Client: A phenylalanine on one of the target's helices sits amid the antibody's aromatic side chains. The target is cingulin from Streptococcus sanguinis, possibly just one domain.

Target: MLDRKERQKLDDAHDLRLKQFFRAEVILDSRMEEFEQHSHGLMEKVMEAFRAVPDASASPYLYKLEENLHDYRKEYNGMIDDILEQRYHENRSYYQKLDEK

Starting Fv: VH: QVHLVQSGSELKKPGASVKVSCKASGYPISKILIKWVRQAPGQGLEWMGWIFERFDGLAYAQGFTGRFVFSLDTSVDTAFLEISSLKTEDTGIYYCATNSGDYLREKESYFDAMDVWGRGTLVTVSS VL: QSVLTQPPSASGTPGQSVNISCSGSSSNIEYYYVYWYQQLPGTAPKLLIYRNNQRPSGVPDRFSGSKSDTSASLAISGLRSEDEADYYCATTGAGRRRWLFGGGTKLTVL

Predicted starting complex, target first:
């Protein structure tokens, strides 16, 4: 059984790691939202610029911007999944330590 | 498992303040992310924001950054929504909600679906 | 900016199937999870479908969700009078931490 100081040290470390995972999730969510808004804004600017150019198409540039946005979403989703996985393992490790001794 | 019990209806005049309560049972309120949703009469659902005491998290949706304040009292496992300088357009039902997953032991995000809801508090603001 | 559009009403007779549509965009429905909430008269919303097509425990399999491109659909088969309610689609959009709700669909069972 952990004494009071050992238990407090364990709880403090656990809370700090969970707080770090939470803050990382919030930051990544904010960055994904910002990148998507910026990407759509740029697509609008590209479409407007090509409206003034006869016989030219915006499509190749819009496809590239969409591809970049897709790739960014894929990276974002992977990073969120990694954070949630690490949080899951942190929780399991913490409760195993509480059950030991 | 977690249950949210909201305070009863409020009848207020314009210019007054109201404090709606949302008591958690079955799990400490300090360890859950509380979300607030408004529903004006005959209208749809409107996101207001969230508070998460454990990690000092707080966010308000656009349009709720002034007169609306989220807070908690962990000693009584209760979250609060305070609305100051009430206007007639503040009339509506105010819900608290959360995700019921055990965030300590699950891979689910705190920001996932709202599967636990309070019954709502009707706030009526009229002259 | 982004809006989730639902028909304001829908109707069906007992035993029939009904679909409720939810139209969005690439900034929400196309790339992010869709959720459905049922609100019976005088009650709080209830989670009906999460993550596009998953049912919470206790939700019958006659409720199903799907999405394609920028649109989502809630299907209700074997319609019952107790299904008369308002139905809201929702998404978190980019970032998963803000909720965008559709305007709701009032389902009447005739």
């Amino acid at each position: 059984m952990l004494d009071r100081k050992e238990r407090q040290k364990l709880d403090d470390a656990h809370d700090l790691r969970l707080k770090q995972f939470f803050r990382a999730e919030v930051i990544l969510d904010s960055r994904m939202e910002e990148f998507e808004q910026h990407s759509h804004g740029l697509m609008e600017k590209v479409m407007e610029a090509f409206r003034a150019v006869p016989d030219a198409s915006a499509s190749p540039y819009l496809y590239k911007l969409e591809e970049n946005l897709h790739d960014y979403r894929k990276e974002y989703n992977g990073m969120i999944d990694d954070i949630l996985e690490q949080r899951y393992h942190e929780n399991r490790s913490y409760y195993q330590k509480l059950d030991e001794k | 498992q977690v249950h949210l019990v909201q305070s009863g209806s409020e009848l207020k005049k314009p210019g007054a303040s109201v404090k709606v309560s949302c008591k958690a049972s079955g799990y400490p309120i300090s360890k859950i992310l509380i979300k607030w949703v408004r529903q004006a009469p005959g209208q749809g659902l409107e996101w207001m924001g969230w508070i998460f005491e454990r990690f000092d998290g707080l966010a308000y949706a656009q349009g709720f950054t002034g007169r609306f304040v989220f807070s908690l009292d962990t000693s009584v496992d209760t979250a609060f929504l305070e609305i100051s300088s009430l206007k007639t357009e503040d009339t509506g039902i105010y819900y608290c909600a959360t995700n019921s997953g055990d965030y300590l032991r699950e891979k689910e995000s705190y920001f996932d679906a709202m599967d636990v809801w309070g019954r709502g508090t009707l706030v009526t603001v009229s002259s | 900016q982004s809006v989730l559009t639902q028909p304001p009403s829908a109707s069906g007779t007992p035993g029939q199937s009904v679909n409720i549509s939810c139209s969005g965009s690439s900034s929400n429905i196309e790339y992010y999870y869709v959720y459905w909430y049922q609100q019976l008269p005088g009650t709080a919303p209830k989670l009906l479908i999460y993550r596009n097509n998953q049912r919470p425990s206790g939700v019958p399999d006659r409720f199903s969700g799907s999405k394609s491109d920028t649109s989502a659909s809630l299907a209700i088969s074997g319609l019952r009078s107790e299904d008369e309610a308002d139905y809201y689609c929702a998404t978190t959009g980019a970032g998963r931490r803000r909720w965008l709700f559709g305007g709701g669909t009032k389902l009447t069972v005739l």

Consultant: That is target Phe22, numbering sequentially along each chain. Every structure and binding outcome here is computed, and none is measured. Each variant is compared with the template, the best design so far.

Client: Light-chain Tyr31 in CDR-L1 rests against target Arg73, while Ala94 and Gly95 in CDR-L3 only graze the target. Does light-chain p.Tyr31Arg + p.Ala94Gly + p.Gly95Arg undermine binding?

Consultant: Yes, severely, by prediction. Arg31 gains a salt bridge to target Glu36 but lies near Arg73, where like charges may repel. Nonpolar contacts with target Ile80 and Leu84 disappear too.

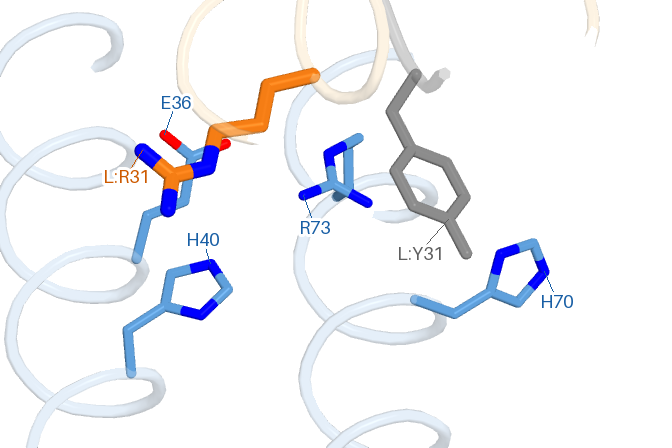
Light-chain p.Tyr31Arg with target Glu36, His40 and Arg73; close-ups show old side chains gray, new ones orange and target residues blue. In every panel, a dashed line is a polar contact in that particular model; a bond that most other predictions lack is treated as absent in the text.

Client: Heavy-chain Arg105 in CDR-H3 touches target Tyr95. Light-chain Tyr31 meets Arg73, and light-chain Arg97 meets Asp29 and pairs with Glu33. Your verdict on heavy-chain p.Arg105Glu + light-chain p.Tyr31Ser + p.Arg97Thr?

Consultant: Predicted tighter, so this becomes the template. Glu105 hydrogen-bonds to target Tyr95, Ser31 to Arg73, and the Thr97 backbone to Asp29. These bonds may outweigh the lost salt bridge, though no single mutation can take the credit.

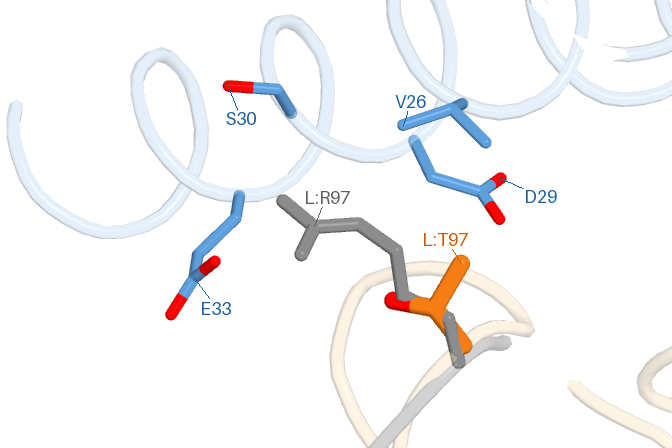
Light-chain p.Arg97Thr with target Asp29 and Glu33.

Client: Heavy-chain Arg54 in CDR-H2 pairs with target Asp15. In CDR-H3, the Glu108 backbone bonds to Arg87, and Phe111 covers Phe22, Glu25 and Val26. How does heavy-chain p.Arg54Leu + p.Glu108Asp + p.Phe111Asn affect affinity?

Consultant: Predicted affinity falls sharply. Leu54 touches target Lys19 instead, Asp108 has no lasting contact, and Asn111 leaves the Phe22 patch. A small polar amide probably cannot replace a ring on that largely nonpolar surface.

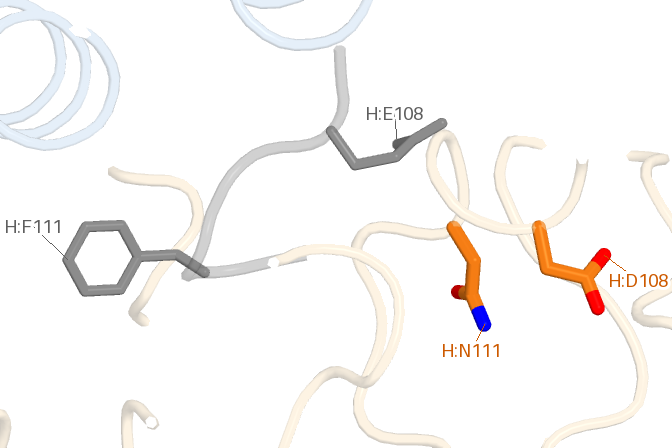
Heavy-chain p.Phe111Asn + p.Glu108Asp, with the old binder overlaid on the new pose and no target residue close enough to draw.

Client: Light-chain Ser26 and Ser31 hydrogen-bond to target Arg73, and Arg98 pairs with Glu33. Would light-chain p.Ser26Tyr + p.Ser31Gln + p.Arg98Lys hurt?

Consultant: No real effect is predicted, and the template stays. Tyr26 bonds to target His40, Gln31 still touches Arg73, and Lys98 keeps the salt bridge. Gains and losses seem to balance.

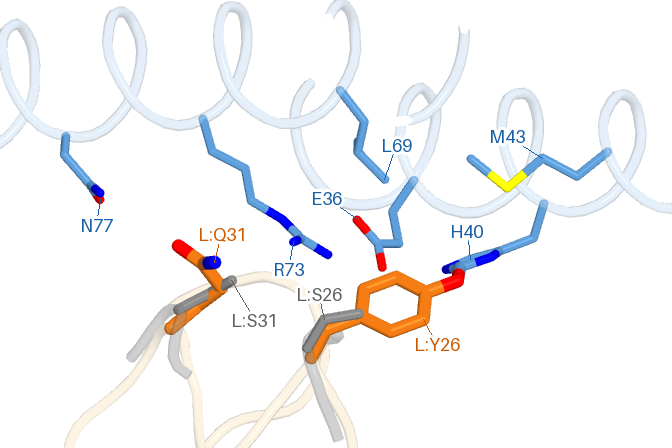
Light-chain p.Ser26Tyr + p.Ser31Gln with target His40 and Arg73.

Client: In CDR-L3, Gly93 has no stable contact, Ala94 touches target Glu33 and Glu36, and Arg98 pairs with Glu33. Does light-chain p.Gly93Arg + p.Ala94Ser + p.Arg98Asn leave binding intact?

Consultant: No, modelled binding is impaired. Arg93 takes over target Glu33, Ser94 moves to Glu25 and Ile80, and Asn98 disengages. The pose shifts, perhaps to accommodate the arginine, costing heavy-chain contacts around target Phe22.

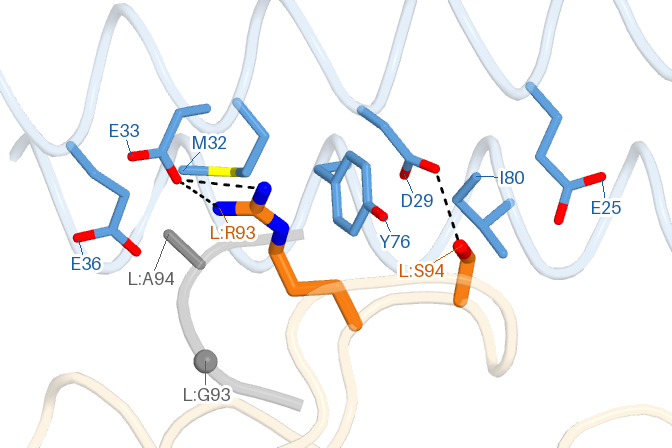
Light-chain p.Ala94Ser + p.Gly93Arg with target Glu25, Glu33 and Ile80, the old binder overlaid on the new pose.

Client: Heavy-chain Arg54 pairs with target Asp15, heavy-chain Leu104 brushes Asn91, and light-chain Thr97 holds Asp29. True or false: heavy-chain p.Arg54Asn + p.Leu104Arg + light-chain p.Thr97Tyr boosts affinity.

Consultant: False; predicted affinity drops. Arg104 bonds to target Tyr95 and Tyr97 to Glu25, but neutral Asn54 abandons Asp15. Losing that charge pair may be part of the cost.

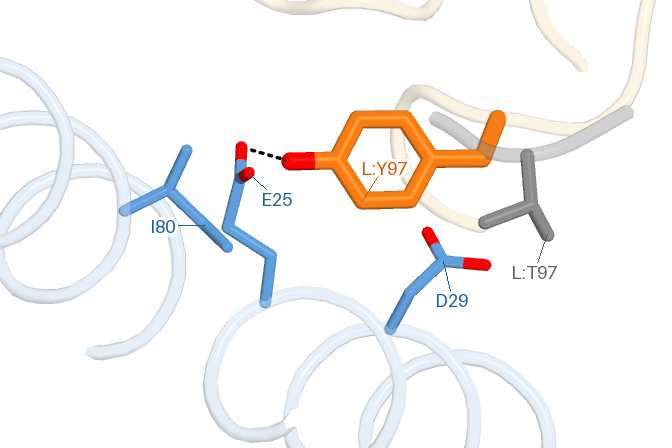
Light-chain p.Thr97Tyr with target Glu25 and Asp29.

Client: The heavy-chain Glu106 backbone bonds to target Arg87, heavy-chain Tyr110 touches Phe22 and Arg87, and light-chain Arg98 pairs with Glu33. Does heavy-chain p.Glu106Leu + p.Tyr110Met + light-chain p.Arg98Ala undermine the template?

Consultant: No, it keeps pace in the predictions without replacing it. Leu106 retains the backbone bond, and Met110 still meets target Phe22, suggesting another bulky nonpolar group can serve there. Ala98 loses the salt bridge, which appears dispensable in this combination.

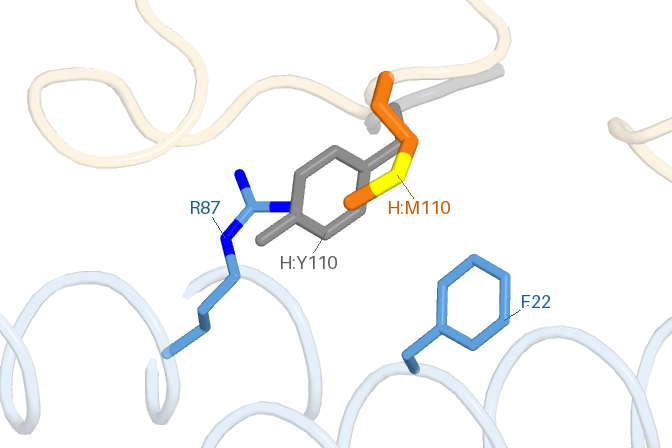
Heavy-chain p.Tyr110Met with target Phe22 and Arg87.

Client: Heavy-chain Leu33 in CDR-H1 touches target Phe22, heavy-chain Leu104 skims Asn91, and the light-chain Ser26 backbone bonds to Arg73. Tighter, looser or the same with heavy-chain p.Leu33Glu + p.Leu104Tyr + light-chain p.Ser26Tyr?

Consultant: Much looser, as modelled. The tyrosines reach target Leu18 and His40, but Glu33 leaves Phe22, and CDR-H3 loses bonds to Glu25 and Arg87. A charge beside the aromatic cluster is a plausible cause.

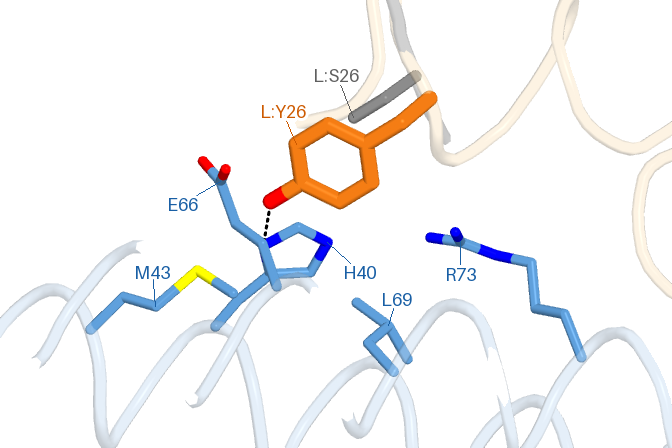
Light-chain p.Ser26Tyr with target His40 and Arg73.

Client: Heavy-chain Phe55 spans target Leu18, Lys19 and Phe22, Glu105 bonds to Tyr95, and Lys107 pairs with Glu85 beside Tyr88. Evaluate heavy-chain p.Phe55Thr + p.Glu105Thr + p.Lys107Gln.

Consultant: Computed affinity decreases greatly. Thr55 no longer reaches target Leu18, Thr105 loses Tyr95, and Gln107 loses the salt bridge. Shorter, uncharged side chains probably weaken several anchors at once.

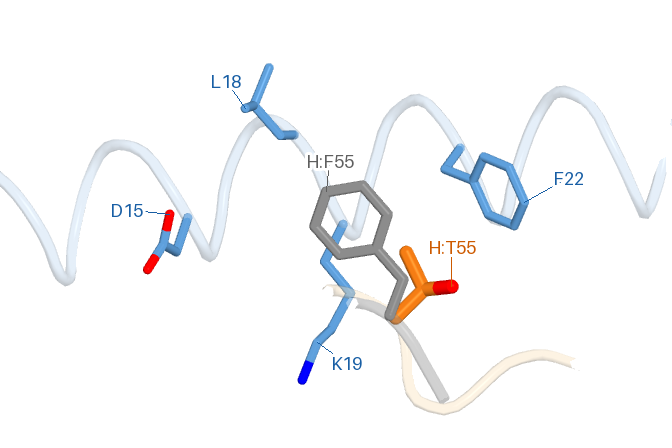
Heavy-chain p.Phe55Thr with target Leu18, Lys19 and Phe22.

Client: Heavy-chain Lys107 meets target Glu85 and Tyr88, the heavy-chain Glu108 backbone bonds to Arg87, and light-chain Tyr33 has no regular partner. Would heavy-chain p.Lys107Arg + p.Glu108Gly + light-chain p.Tyr33His hurt?

Consultant: No, it should help, and it is the new template. Arg107 and Gly108 keep those partners, and His33 stays unengaged, so the mutated residues' contacts explain little. New bonds to target Asn77, from light-chain Ser31 and Arg96, may contribute.

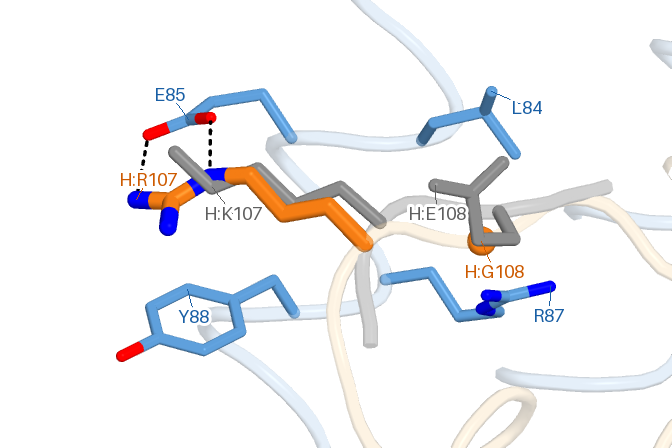
Heavy-chain p.Lys107Arg + p.Glu108Gly with target Glu85, Arg87 and Tyr88.

Client: Heavy-chain Arg107 holds target Glu85 and Tyr88. The light-chain Ser31 backbone bonds to Asn77, and light-chain Ala94 touches Glu33 and Glu36. Does binding survive heavy-chain p.Arg107Gly + light-chain p.Ser31Tyr + p.Ala94Ser intact?

Consultant: No, it is predicted to weaken. Tyr31 adds target His70, but Ser94 keeps only Glu36, and Gly107 has no side chain to offer Glu85 or Tyr88, which likely matters.

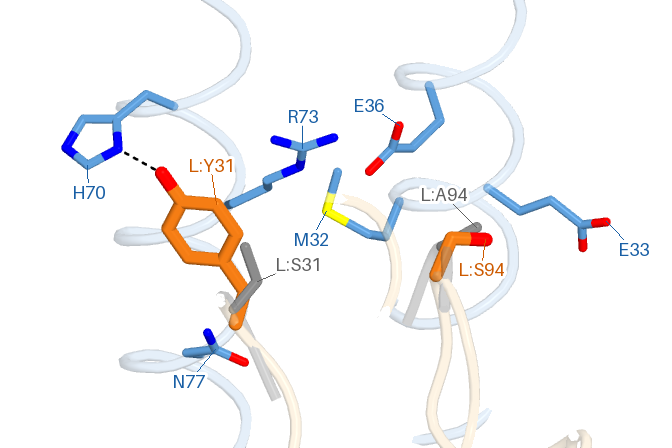
Light-chain p.Ala94Ser + p.Ser31Tyr with target Glu36, His70 and Arg73.

Client: Light-chain Ser27 grazes target Glu36 and Arg73, Tyr32 lies against Tyr76 and Asn77, and Thr97 bonds to Asp29. True or false: light-chain p.Ser27Gly + p.Tyr32Lys + p.Thr97Asn raises affinity.

Consultant: False; modelled affinity goes down. Gly27 loses contact, Lys32 turns to target Glu36, and Asn97 touches Asp29 without hydrogen bonding. The new salt bridge apparently cannot repay the lost ring contacts and bonds.

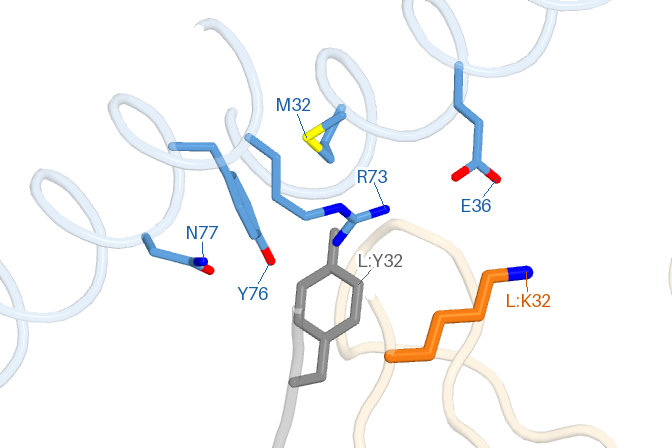
Light-chain p.Tyr32Lys with target Glu36, Tyr76 and Asn77.

Client: Heavy-chain Arg107 and Gly108 engage target Glu85, Tyr88 and Arg87, while light-chain Arg98 pairs with Asp29 and Glu33. Does heavy-chain p.Arg107Lys + p.Gly108Glu + light-chain p.Arg98Asn undermine that?

Consultant: Yes, predicted binding suffers. The reverted heavy-chain residues keep their partners, but Asn98 makes only a hydrogen bond to target Glu33, and contacts with Asn77 recede. The reversions and the lost charge cannot be separated.

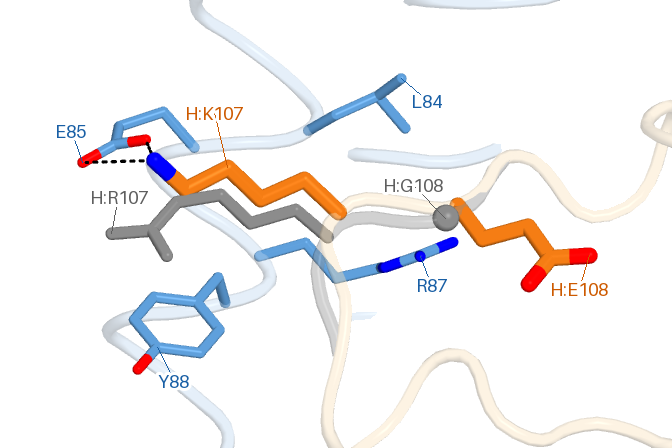
Heavy-chain p.Arg107Lys + p.Gly108Glu with target Glu85, Arg87 and Tyr88.

Client: Heavy-chain Arg107 pairs with target Glu85, and the backbones of light-chain Ser26 and Ser31 bond to Arg73 and Asn77. Your verdict on heavy-chain p.Arg107Tyr + light-chain p.Ser26Asp + p.Ser31Asp?

Consultant: Predicted looser. Tyr107 keeps target Tyr88 but loses Glu85, Asp26 disengages, and Asp31 trades Asn77 for a salt bridge to Arg73. The positive charge at heavy-chain 107 may again be missed.

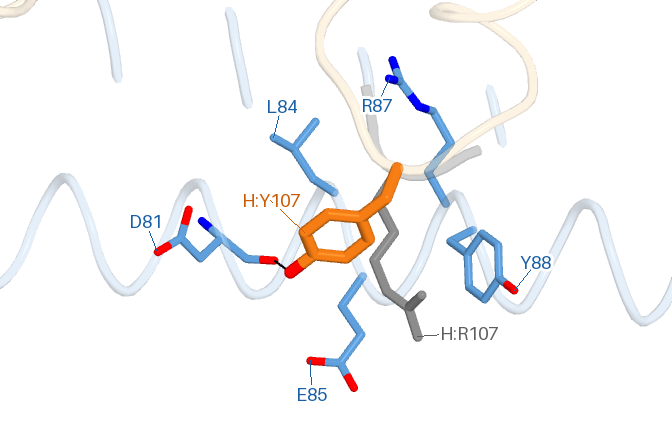
Heavy-chain p.Arg107Tyr with target Glu85 and Tyr88.

Client: Heavy-chain Tyr110 and Phe111 flank target Phe22. Light-chain Arg96 engages Asp29, Tyr76, Asn77, Ile80 and Asp81. What does heavy-chain p.Tyr110Phe + p.Phe111Met + light-chain p.Arg96Leu do to affinity?

Consultant: A large decrease is predicted. Phe110 keeps target Phe22, but Met111 loses Glu25 and Val26, and Leu96 retains only Asp29. Leucine lacks arginine's reach, charge and side-chain hydrogen bonding, which probably breaks a link across the target's helices.

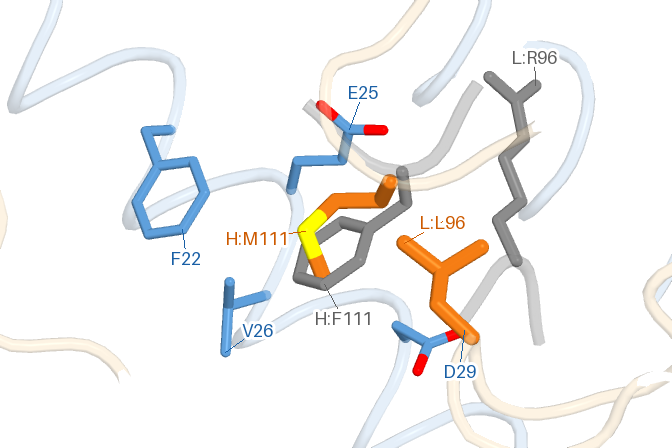
Light-chain p.Arg96Leu + heavy-chain p.Phe111Met with target Phe22, Glu25, Val26 and Asp29, the old binder overlaid on the new pose.

Client: Heavy-chain Gly57 in CDR-H2 has no lasting contact, heavy-chain Phe111 covers target Phe22, Glu25 and Val26, and light-chain Gly95 brushes Asp29, Met32 and Tyr76. Would heavy-chain p.Gly57Leu + p.Phe111Tyr + light-chain p.Gly95His hurt?

Consultant: Yes, badly, in the predictions. Leu57 reaches target Phe22 and Arg23, and His95 reaches Glu33, but Tyr111 keeps only Phe22. That position may need phenylalanine's exact shape, though filling the glycine positions could also strain the loops.

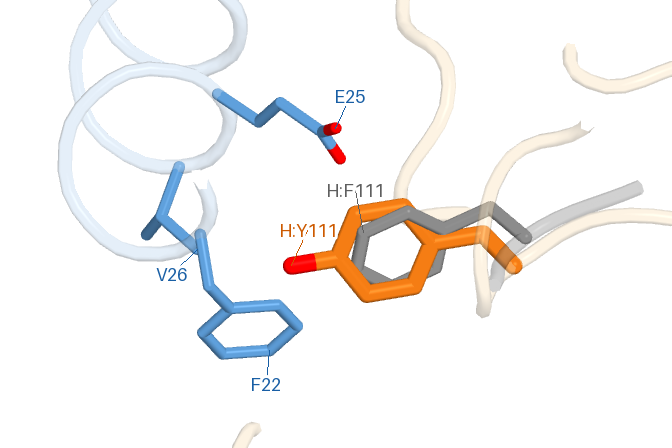
Heavy-chain p.Phe111Tyr with target Phe22, Glu25 and Val26.

Client: Heavy-chain Ser100 has no stable partner, heavy-chain Glu105 bonds to target Tyr95, and light-chain Ser31 to Asn77. Does heavy-chain p.Ser100Asn + p.Glu105Asp + light-chain p.Ser31Tyr leave binding intact?

Consultant: No, computed binding declines. Asn100 stays unengaged, Asp105 seems too short for target Tyr95, and Tyr31 swaps Asn77 for His70 and Arg73.

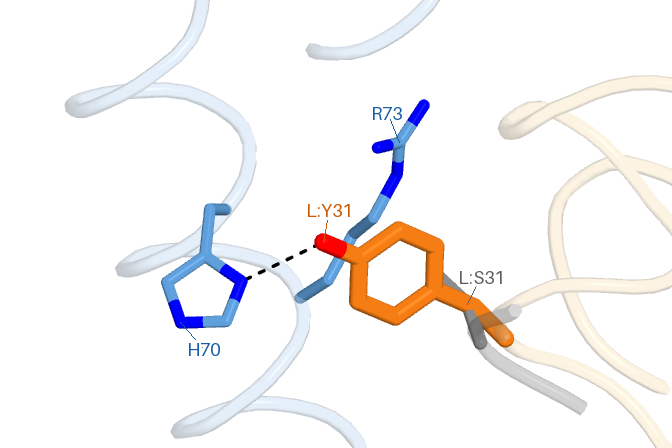
Light-chain p.Ser31Tyr with target His70 and Arg73.

Client: Which design is best overall?

Consultant: The one with heavy-chain p.Arg105Glu + p.Lys107Arg + p.Glu108Gly and light-chain p.Tyr31Ser + p.Tyr33His + p.Arg97Thr. It is predicted to bind far better than the start, with a confidently modelled interface.

Final Fv: VH: QVHLVQSGSELKKPGASVKVSCKASGYPISKILIKWVRQAPGQGLEWMGWIFERFDGLAYAQGFTGRFVFSLDTSVDTAFLEISSLKTEDTGIYYCATNSGDYLEERGSYFDAMDVWGRGTLVTVSS VL: QSVLTQPPSASGTPGQSVNISCSGSSSNIESYHVYWYQQLPGTAPKLLIYRNNQRPSGVPDRFSGSKSDTSASLAISGLRSEDEADYYCATTGAGRTRWLFGGGTKLTVL

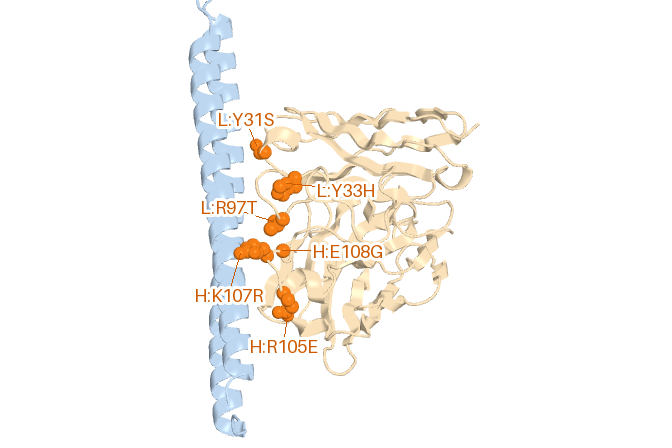
The final complex, with the target pale blue, the binder pale orange and side chains that differ from the start as orange spheres.

Client: What does this target want?

Consultant: Mutations always come in groups, so these preferences are inferences. The predictions favor aromatic cover for target Phe22 from heavy-chain Trp50, Phe52, Phe55 and Phe111, with a bulky residue at 110. They favor heavy-chain Arg54 for target Asp15, Arg107 for Glu85 and Tyr88, Glu105 for Tyr95, and CDR-H3 backbone bonds to Arg87.

On the light chain, they favor Arg96 reaching target Asn77 and Asp81, Thr97 bonding to Asp29, Tyr32 against Tyr76, and a small serine at 31. They disfavor replacing heavy-chain Phe111, removing the charge at heavy-chain 54 or 107, shortening heavy-chain Glu105, enlarging light-chain Gly95, and placing an acid beside target Phe22 or a positive charge beside target Arg73.